Nanobody design against a Morchella stress-response A/B barrel protein

Target, a stress-response A/B barrel domain-containing protein from Morchella (possibly one domain of it): MTITHIVMLKYPEGTSEATIKQTLDDAIALKSTCLHPKTGKPYMLSVKAGRDNSPEGIQNGFTHLFVMEFENAEDRDYYVAKDPVHQVYVKMLGALPIGAVMVMDFEGGCY

Starting binder, a nanobody of 113 residues: DVQLVESGGGLVQPGGSLRLSCAASESISKDRLMAWYRQGPGEQRELVAVIFNDRATGYADSVKGRFTISRDNAKNMVYLLMSNLRPEDTAVYYCNRLPREPWGQGTQVTVSS

The two are predicted to dock like this:
């Protein structure tokens, strides 16, 4: 069963649009830059990223998000804990004045 | 296309050190991510180290604490300092921009007990 990994970001007012775009483009690039340790090939099934545009008004200040899919929990666990490209991406984000980060994961069909 | 030429490989005893160099034919200052890979006999190519700009680094677990990646954009160079080498580090080492063709010829590192 696939694992969906969701990252929501709260960029403070005044954050450069160019900075935001670069961080989301870097997240999208993870699909091709994160390689499986045994096959040497990309293992992330999909990445989508974007600015919130929900009209309901209950985003609680989160402004942007990216959504990733993995074939299984093992690949998701490798990504989070061990992948060297993920390591540098996390360090890059940590150097930015992001107000909050929320992460939630789910397996489809598990309630 | 940017050509990347790896050098600095050789035969070394276990516990030894080597410094690999990667010379780019054109400026790499726009390449935010640069990396070192390796491929052992009969194995798939493995990412071993990555550097984002000249600040953030990431490493495969198998080389953490022993390998250090760095880059010098003014010289169009990427380096891999390898220390405490082990027989399992034997491989052809490649420098690349993540993830881009073409690959260079690589540089052979052989750690012989």
């Amino acid at each position: 069963m696939t694992i969906t990994h969701i990252v929501m970001l709260k960029y403070p007012e005044g954050t450069s649009e160019a900075t935001i775009k670069q961080t989301l483009d870097d997240a999208i690039a993870l699909k091709s830059t994160c390689l499986h340790p045994k096959t040497g090939k990309p293992y992330m099934l999909s990445v989508k990223a974007g600015r919130d545009n929900s009209p309901e008004g209950i985003q609680n200040g989160f402004t942007h998000l990216f959504v990733m899919e993995f074939e299984n929990a093992e690949d998701r666990d490798y990504y989070v804990a061990k992948d060297p490209v993920h390591q540098v991406y996390v360090k890059m984000l940590g150097a930015l004045p992001i107000g909050a980060v929320m992460v939630m994961d789910f397996e489809g069909g598990c309630y | 296309d940017v050509q990347l030429v790896e050098s600095g490989g050789g035969l070394v005893q276990p516990g030894g050190s080597l410094r690999l160099s990667c010379a780019a034919s054109e400026s790499i200052s726009k390449d935010r991510l640069m990396a070192w890979y390796r491929q052992g006999p009969g194995e798939q190519r493995e990412l071993v180290a990555v550097i984002f700009n000249d600040r953030a680094t990431g490493y495969a677990d198998s080389v953490k604490g022993r390998f250090t990646i760095s880059r010098d954009n003014a010289k169009n160079m990427v380096y891999l300092l390898m220390s405490n080498l082990r027989p399992e580090d034997t491989a052809v080492y490649y420098c690349n921009r993540l993830p881009r063709e073409p690959w260079g010829q690589g540089t052979q590192v052989t750690v012989s007990s």

The site was largely helical, taking in target Gln22 and Asp26 and the stretch from Lys82 to Met92. Binder CDR2 lay along that stretch, with Val50 on target Pro84, Phe52 on target Val88 and Met92, and Ala56 on target Lys91. Binder Thr57 and Tyr59 made backbone hydrogen bonds to target Lys91 and Gln87, respectively. In CDR1, binder Arg32 rested on target Gln22 and formed a salt bridge with target Asp26. From the framework, binder Gln44 met target Thr39, binder Leu47 met target Pro84, and binder Asp61 paired with target Lys82.

Nothing was measured: all structures and effects on binding came from computation. Residues are numbered sequentially along each chain, not by an antibody scheme. Each round changed the binder and compared the variant with the parent, the best design up to then.

Round 1. F52G, A56V and T57Y were made together in CDR2. Binder Phe52 had covered target Val88 and Met92, while Ala56 and the backbone of Thr57 had engaged target Lys91. The prediction was that this variant should bind far less tightly than the parent. It had no reliable pose and was dropped. Glycine removed an entire hydrophobic side chain, a plausible cost, though the other changes could also have contributed.

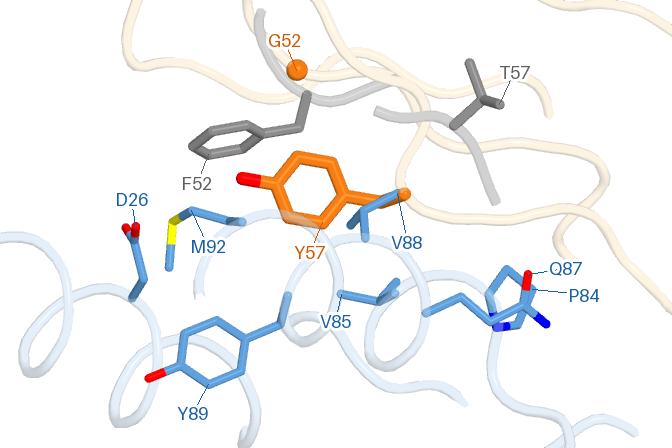
T57Y and F52G laid onto the parent's pose near target Gln87, Val88 and Met92, with old side chains gray, new ones orange and target residues blue. The close-ups each come from a single predicted structure, whose polar contacts are dashed; the discussion ignores those that don't recur across predictions.

Round 2. T57L and G58L put leucines side by side. Binder Thr57 had hydrogen-bonded to target Lys91 through its backbone, and Gly58 had grazed target Pro84, Gln87 and Val88. Binding probably deteriorated sharply, according to the model, which could not place the variant with confidence. A glycine so near a helix may leave little room for a side chain, but neither change was isolated.

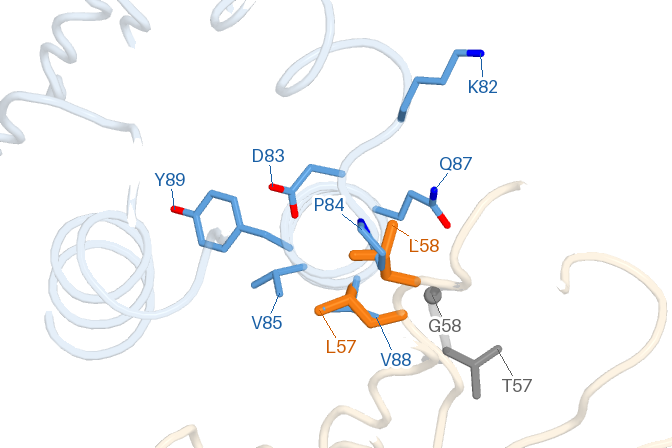
G58L and T57L superimposed on the parent's pose, near target Pro84, Gln87 and Val88.

Round 3. L33F, V50A and P99T touched all three CDRs. Binder Leu33 had lacked a steady partner, Val50 had rested on target Pro84, and Pro99 had brushed target Ser32. The combination was predicted to be neutral for binding. Binder Phe33 reached target Val88, Thr99 met target Thr33, and Leu98 picked up target Val85, whereas Ala50 only skimmed target Val88. The new packing may have offset the loss at Pro84. The parent was retained.

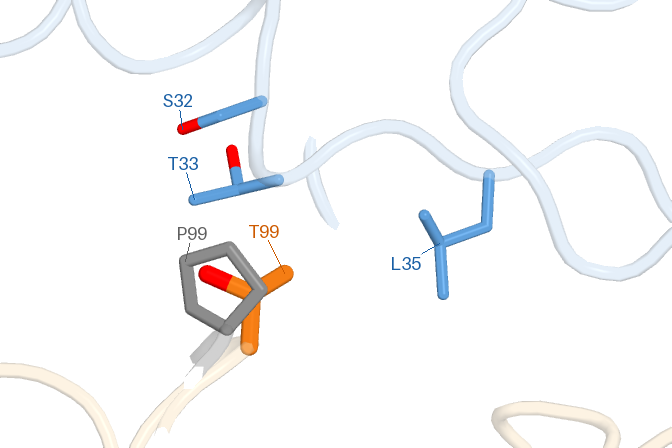
P99T with target Ser32, Thr33 and Leu35.

Round 4. V50L and A56F enlarged binder residues that had sat against target Pro84 and Lys91, respectively. Set against the parent, the variant was a weaker binder in the model. Its pose was uncertain, so no new contacts could be assigned. One of the larger side chains may have crowded the helix, but this round could not say which.

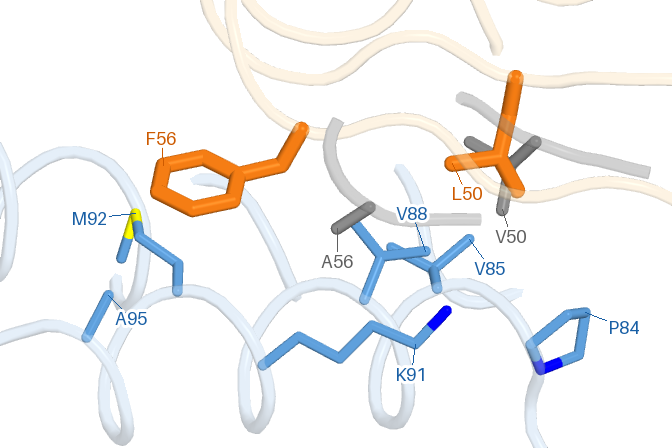
V50L and A56F with target Pro84, Val85, Val88, Lys91 and Met92.

Round 5. L98I was a single change in CDR3, where binder Leu98 had made only glancing contact with target Thr33. Under L98I, predicted binding was essentially unaffected. Ile98 sat more fully against that threonine, but exchanging hydrophobic side chains of equal size apparently added too little to matter. Leucine stayed.

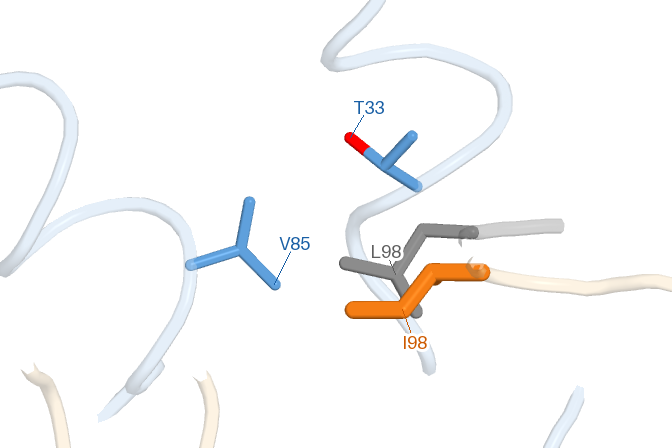
L98I beside target Thr33 and Val85.

Round 6. A56P and G58S altered binder Ala56, which had leaned on target Lys91, and Gly58, which had lain just off target Pro84, Gln87 and Val88. The computed outcome was a large loss of binding, with no dependable pose. Proline restricts the backbone and serine has less conformational freedom than glycine, so either might have disturbed the hydrogen-bonding stretch of CDR2.

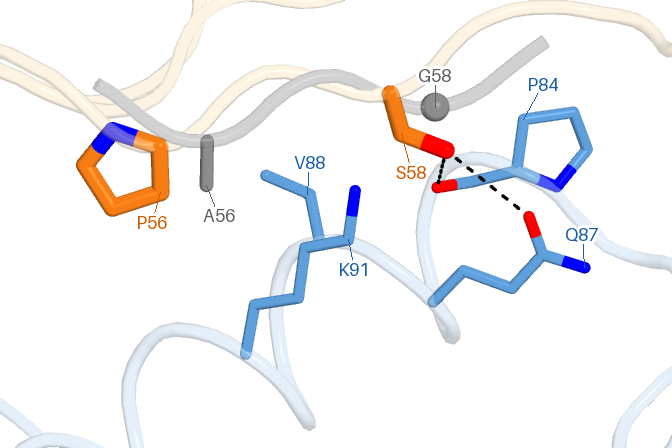
G58S and A56P with target Pro84, Gln87, Val88 and Lys91.

Round 7. V50I and G58H added bulk opposite target Pro84, which binder Val50 had pressed against and Gly58 had lightly touched. By the prediction, this variant should bind much less tightly than the parent. No convincing pose emerged. Every enlargement at binder position 50 or 58 had now accompanied a loss, suggesting a close fit here, although each had come with a second change.

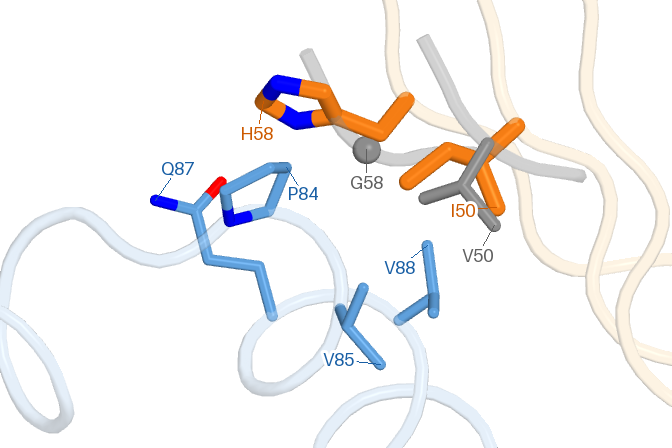
V50I and G58H facing target Pro84, Val85, Gln87 and Val88.

Round 8. R32E, F52Y and T57L were combined. Binder Arg32 had contacted target Gln22 and Asp26, Phe52 had lain over target Val88 and Met92, and Thr57 had bonded to target Lys91. Modelled binding probably deteriorated severely, and the position of the binder was unresolved. Glutamate would bring negative charge toward target Asp26, and tyrosine a hydroxyl toward a nonpolar patch; either could have been costly, as could the leucine.

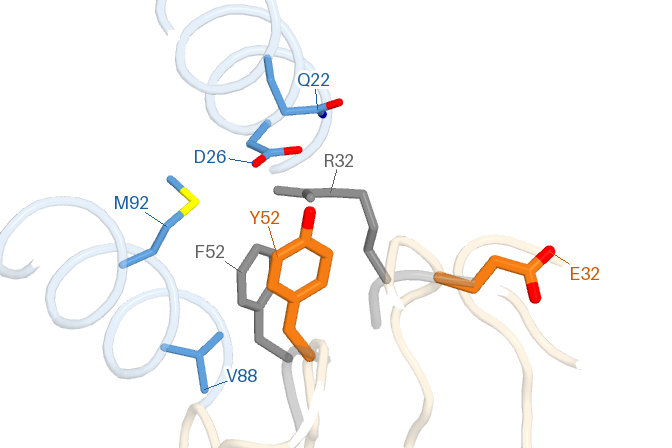
F52Y and R32E laid onto the parent's pose, near target Gln22, Asp26, Val88 and Met92.

Round 9. F52Y, A56V and Y59R replaced binder Phe52, which had contacted target Val88 and Met92, Ala56, which had contacted target Lys91, and Tyr59, whose backbone had bonded to target Gln87. The set was predicted to be unfavorable for binding and gave no trustworthy pose. Tyr52 and Val56 had each appeared in an earlier loss, but never alone, so the cause remained open.

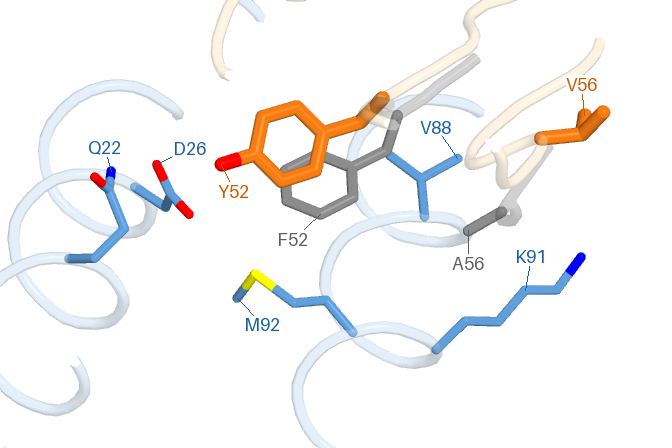
F52Y and A56V overlaid on the parent's pose, with target Asp26, Val88, Lys91 and Met92.

Round 10. R100P replaced a binder arginine in CDR3 that had no lasting contact with the target. Compared with the parent, the variant was predicted to be a far stronger binder, and it became the new parent. Pro100 had no steady target contact either, although binder Val50 gained packing against target Val85. The contacts did not explain so large an effect. A second proline after binder Pro99 may have stiffened CDR3 in a shape suited to the site.

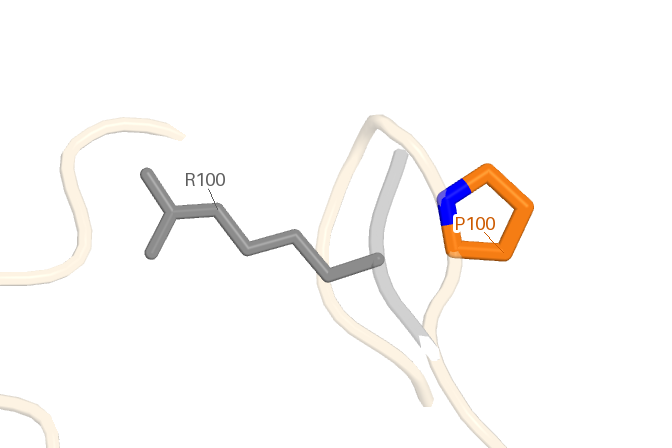
R100P, with no target residue close enough to be drawn.

Round 11. R32Y and L98W introduced aromatic rings. Binder Arg32 had engaged target Gln22 and Asp26, and in this parent Leu98 rested on target Thr33. Under these changes, predicted binding was much worse, and the variant lacked a well-defined pose. Tyrosine removed the positive charge facing target Asp26, and tryptophan may have been too large for a place that had accepted leucine and isoleucine.

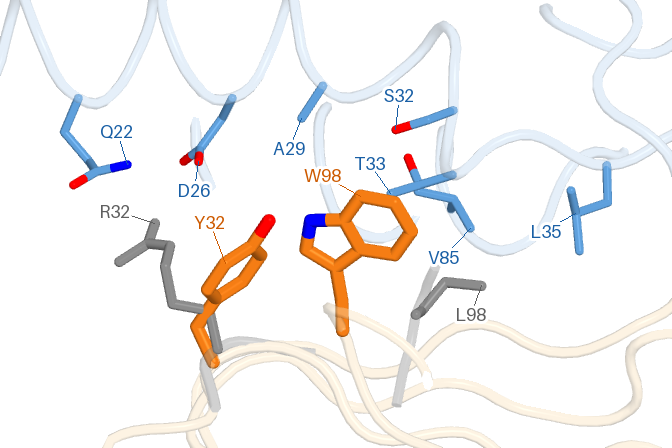
L98W and R32Y placed on the parent's pose, near target Gln22, Asp26, Thr33 and Val85.

Round 12. R32K and T57M changed the binder arginine that had met target Gln22 and Asp26 and the threonine that had bonded to target Lys91. The predicted outcome was no real change in binding, so the parent stood. Binder Lys32 only brushed target Gln22 and made no salt bridge, and Ala56 lost its packing on target Lys91. Met57 kept the hydrogen bond, as a backbone interaction allows. The salt bridge thus seemed dispensable, at least with a positive charge still present.

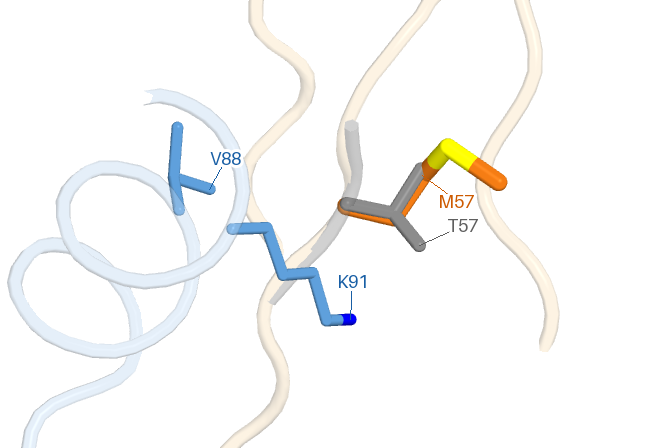
T57M next to target Val88 and Lys91.

Round 13. R32Y was tested alone, again replacing the binder side chain that had reached target Gln22 and Asp26. The model indicated that this variant should bind less tightly than the parent. Tyr32 found no steady partner, and binder Ala56 again lost its packing on target Lys91. Since lysine had been tolerated with similar contact losses, a flexible, positive side chain probably suited the neighborhood of target Asp26 better than a neutral ring.

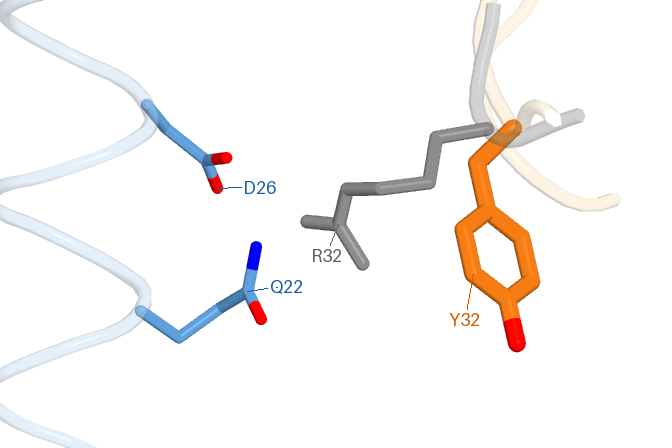
R32Y with target Gln22 and Asp26.

Round 14. F52W, Y59L and L98Q were made together. Binder Phe52 had spanned target Val88 and Met92, Tyr59 had bonded to target Gln87, and Leu98 had rested on target Thr33. Binding probably deteriorated greatly, by the model's estimate. Binder Trp52 contacted target Asp26, Val88 and Tyr89 but no longer Met92. Leu59 lost the hydrogen bond and merely grazed target Pro84 and Gln87, while Gln98 stayed on target Thr33. The larger ring may have shifted CDR2, though the loss could not be pinned on one change.

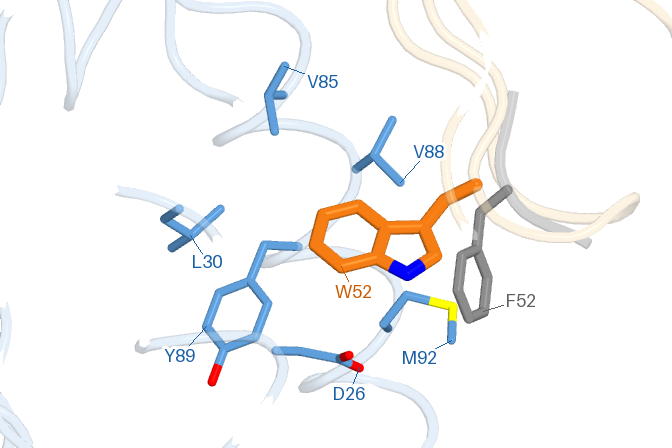
F52W among target Asp26, Val88, Tyr89 and Met92.

Round 15. A56F and T57A altered neighbors in CDR2. In this parent, binder Ala56 had touched target Val88 and Lys91, and the Thr57 backbone had bonded to that lysine. The pair was predicted to be favorable for binding and was carried forward. Binder Phe56 lay against target Lys91 and Met92, and Ala57 preserved the hydrogen bond. The gain came even though binder Arg32 lost target Gln22 and Asp26, and Phe52 lost target Val88. The new ring plausibly covered the nonpolar parts of the lysine and methionine. Its different result in round 4 might reflect V50L there, or Ala57 and Pro100 here.

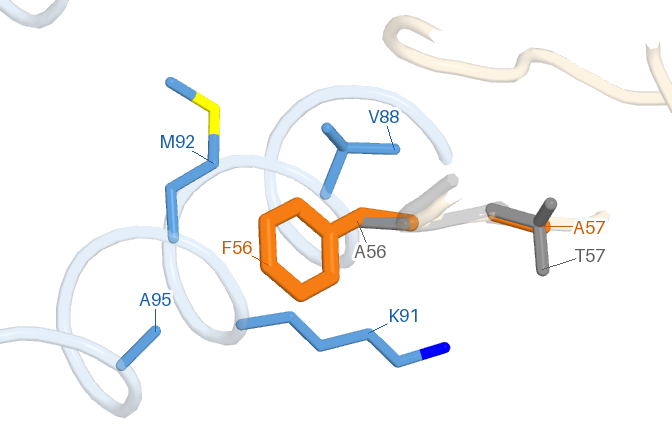
A56F and T57A with target Val88, Lys91, Met92 and Ala95.

Round 16. S29I, L33Y and F52M followed. Binder Ser29 had no regular partner, Leu33 now rested on target Thr33, and Phe52 on target Met92. Set against the parent, the variant was a stronger binder in the prediction, and it was kept. Binder Tyr33 bridged target Thr33 and Val85, Met52 contacted both target Val88 and Met92, and Ile29 remained without a steady contact. Binder Arg32 regained target Gln22 and its salt bridge to Asp26. Flexible methionine may have fitted better beside binder Phe56, and tyrosine extended the packing, but their contributions were not separated.

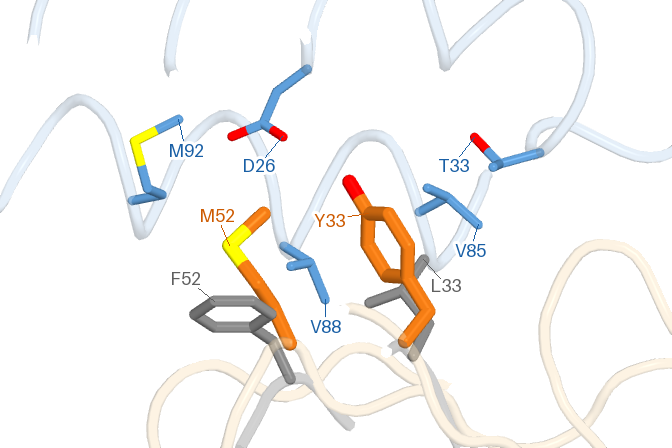
L33Y and F52M with target Asp26, Thr33, Val85, Val88 and Met92.

The best design overall came from round 16 and carried S29I, L33Y, F52M, A56F, T57A and R100P. It had a confidently modelled interface and was predicted to bind far better than the start.

Final sequence: DVQLVESGGGLVQPGGSLRLSCAASESIIKDRYMAWYRQGPGEQRELVAVIMNDRFAGYADSVKGRFTISRDNAKNMVYLLMSNLRPEDTAVYYCNRLPPEPWGQGTQVTVSS

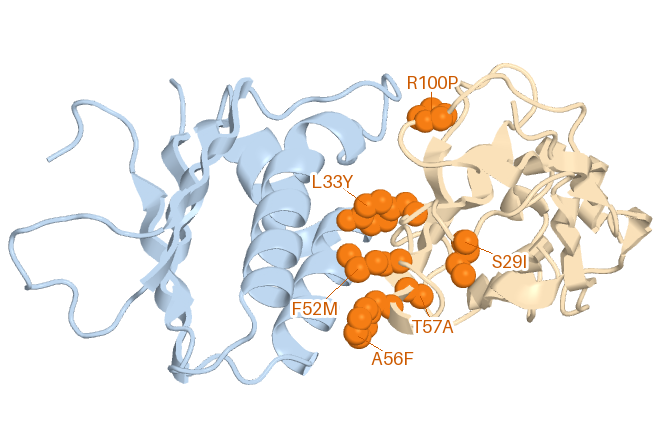
The whole final complex, with the target pale blue, the binder pale orange and side chains that differ from the start as orange spheres.

The predictions favored hydrophobic coverage of the target helix from Pro84 to Ala95. Binder Leu47 and Val50 sat at Pro84, the valine also reaching Val85. Binder Met52 covered target Val88 and Met92, and Phe56 covered target Lys91, Met92 and Ala95. Backbone hydrogen bonds from binder positions 57 and 59 held target Lys91 and Gln87, with alanine sufficient at 57 and tyrosine retained at 59.

Around this core, the predictions favored a positive side chain at binder position 32 facing target Asp26, while binder Asp61, never varied, paired with target Lys82. Binder Tyr33, Leu98 and Pro99 gathered around target Thr33, also reaching target Val85, Leu35 and Ser32, respectively. Proline at binder position 100 gave the largest predicted gain from a single change, without any steady contact of its own.

The clearest thing to avoid was tyrosine at binder position 32. Other warnings came only from combined changes: any replacement of Gly58 or Tyr59, anything larger than valine at 50, glutamate at 32, glycine, tyrosine or tryptophan at 52, valine or proline at 56, leucine or tyrosine at 57, and tryptophan or glutamine at 98.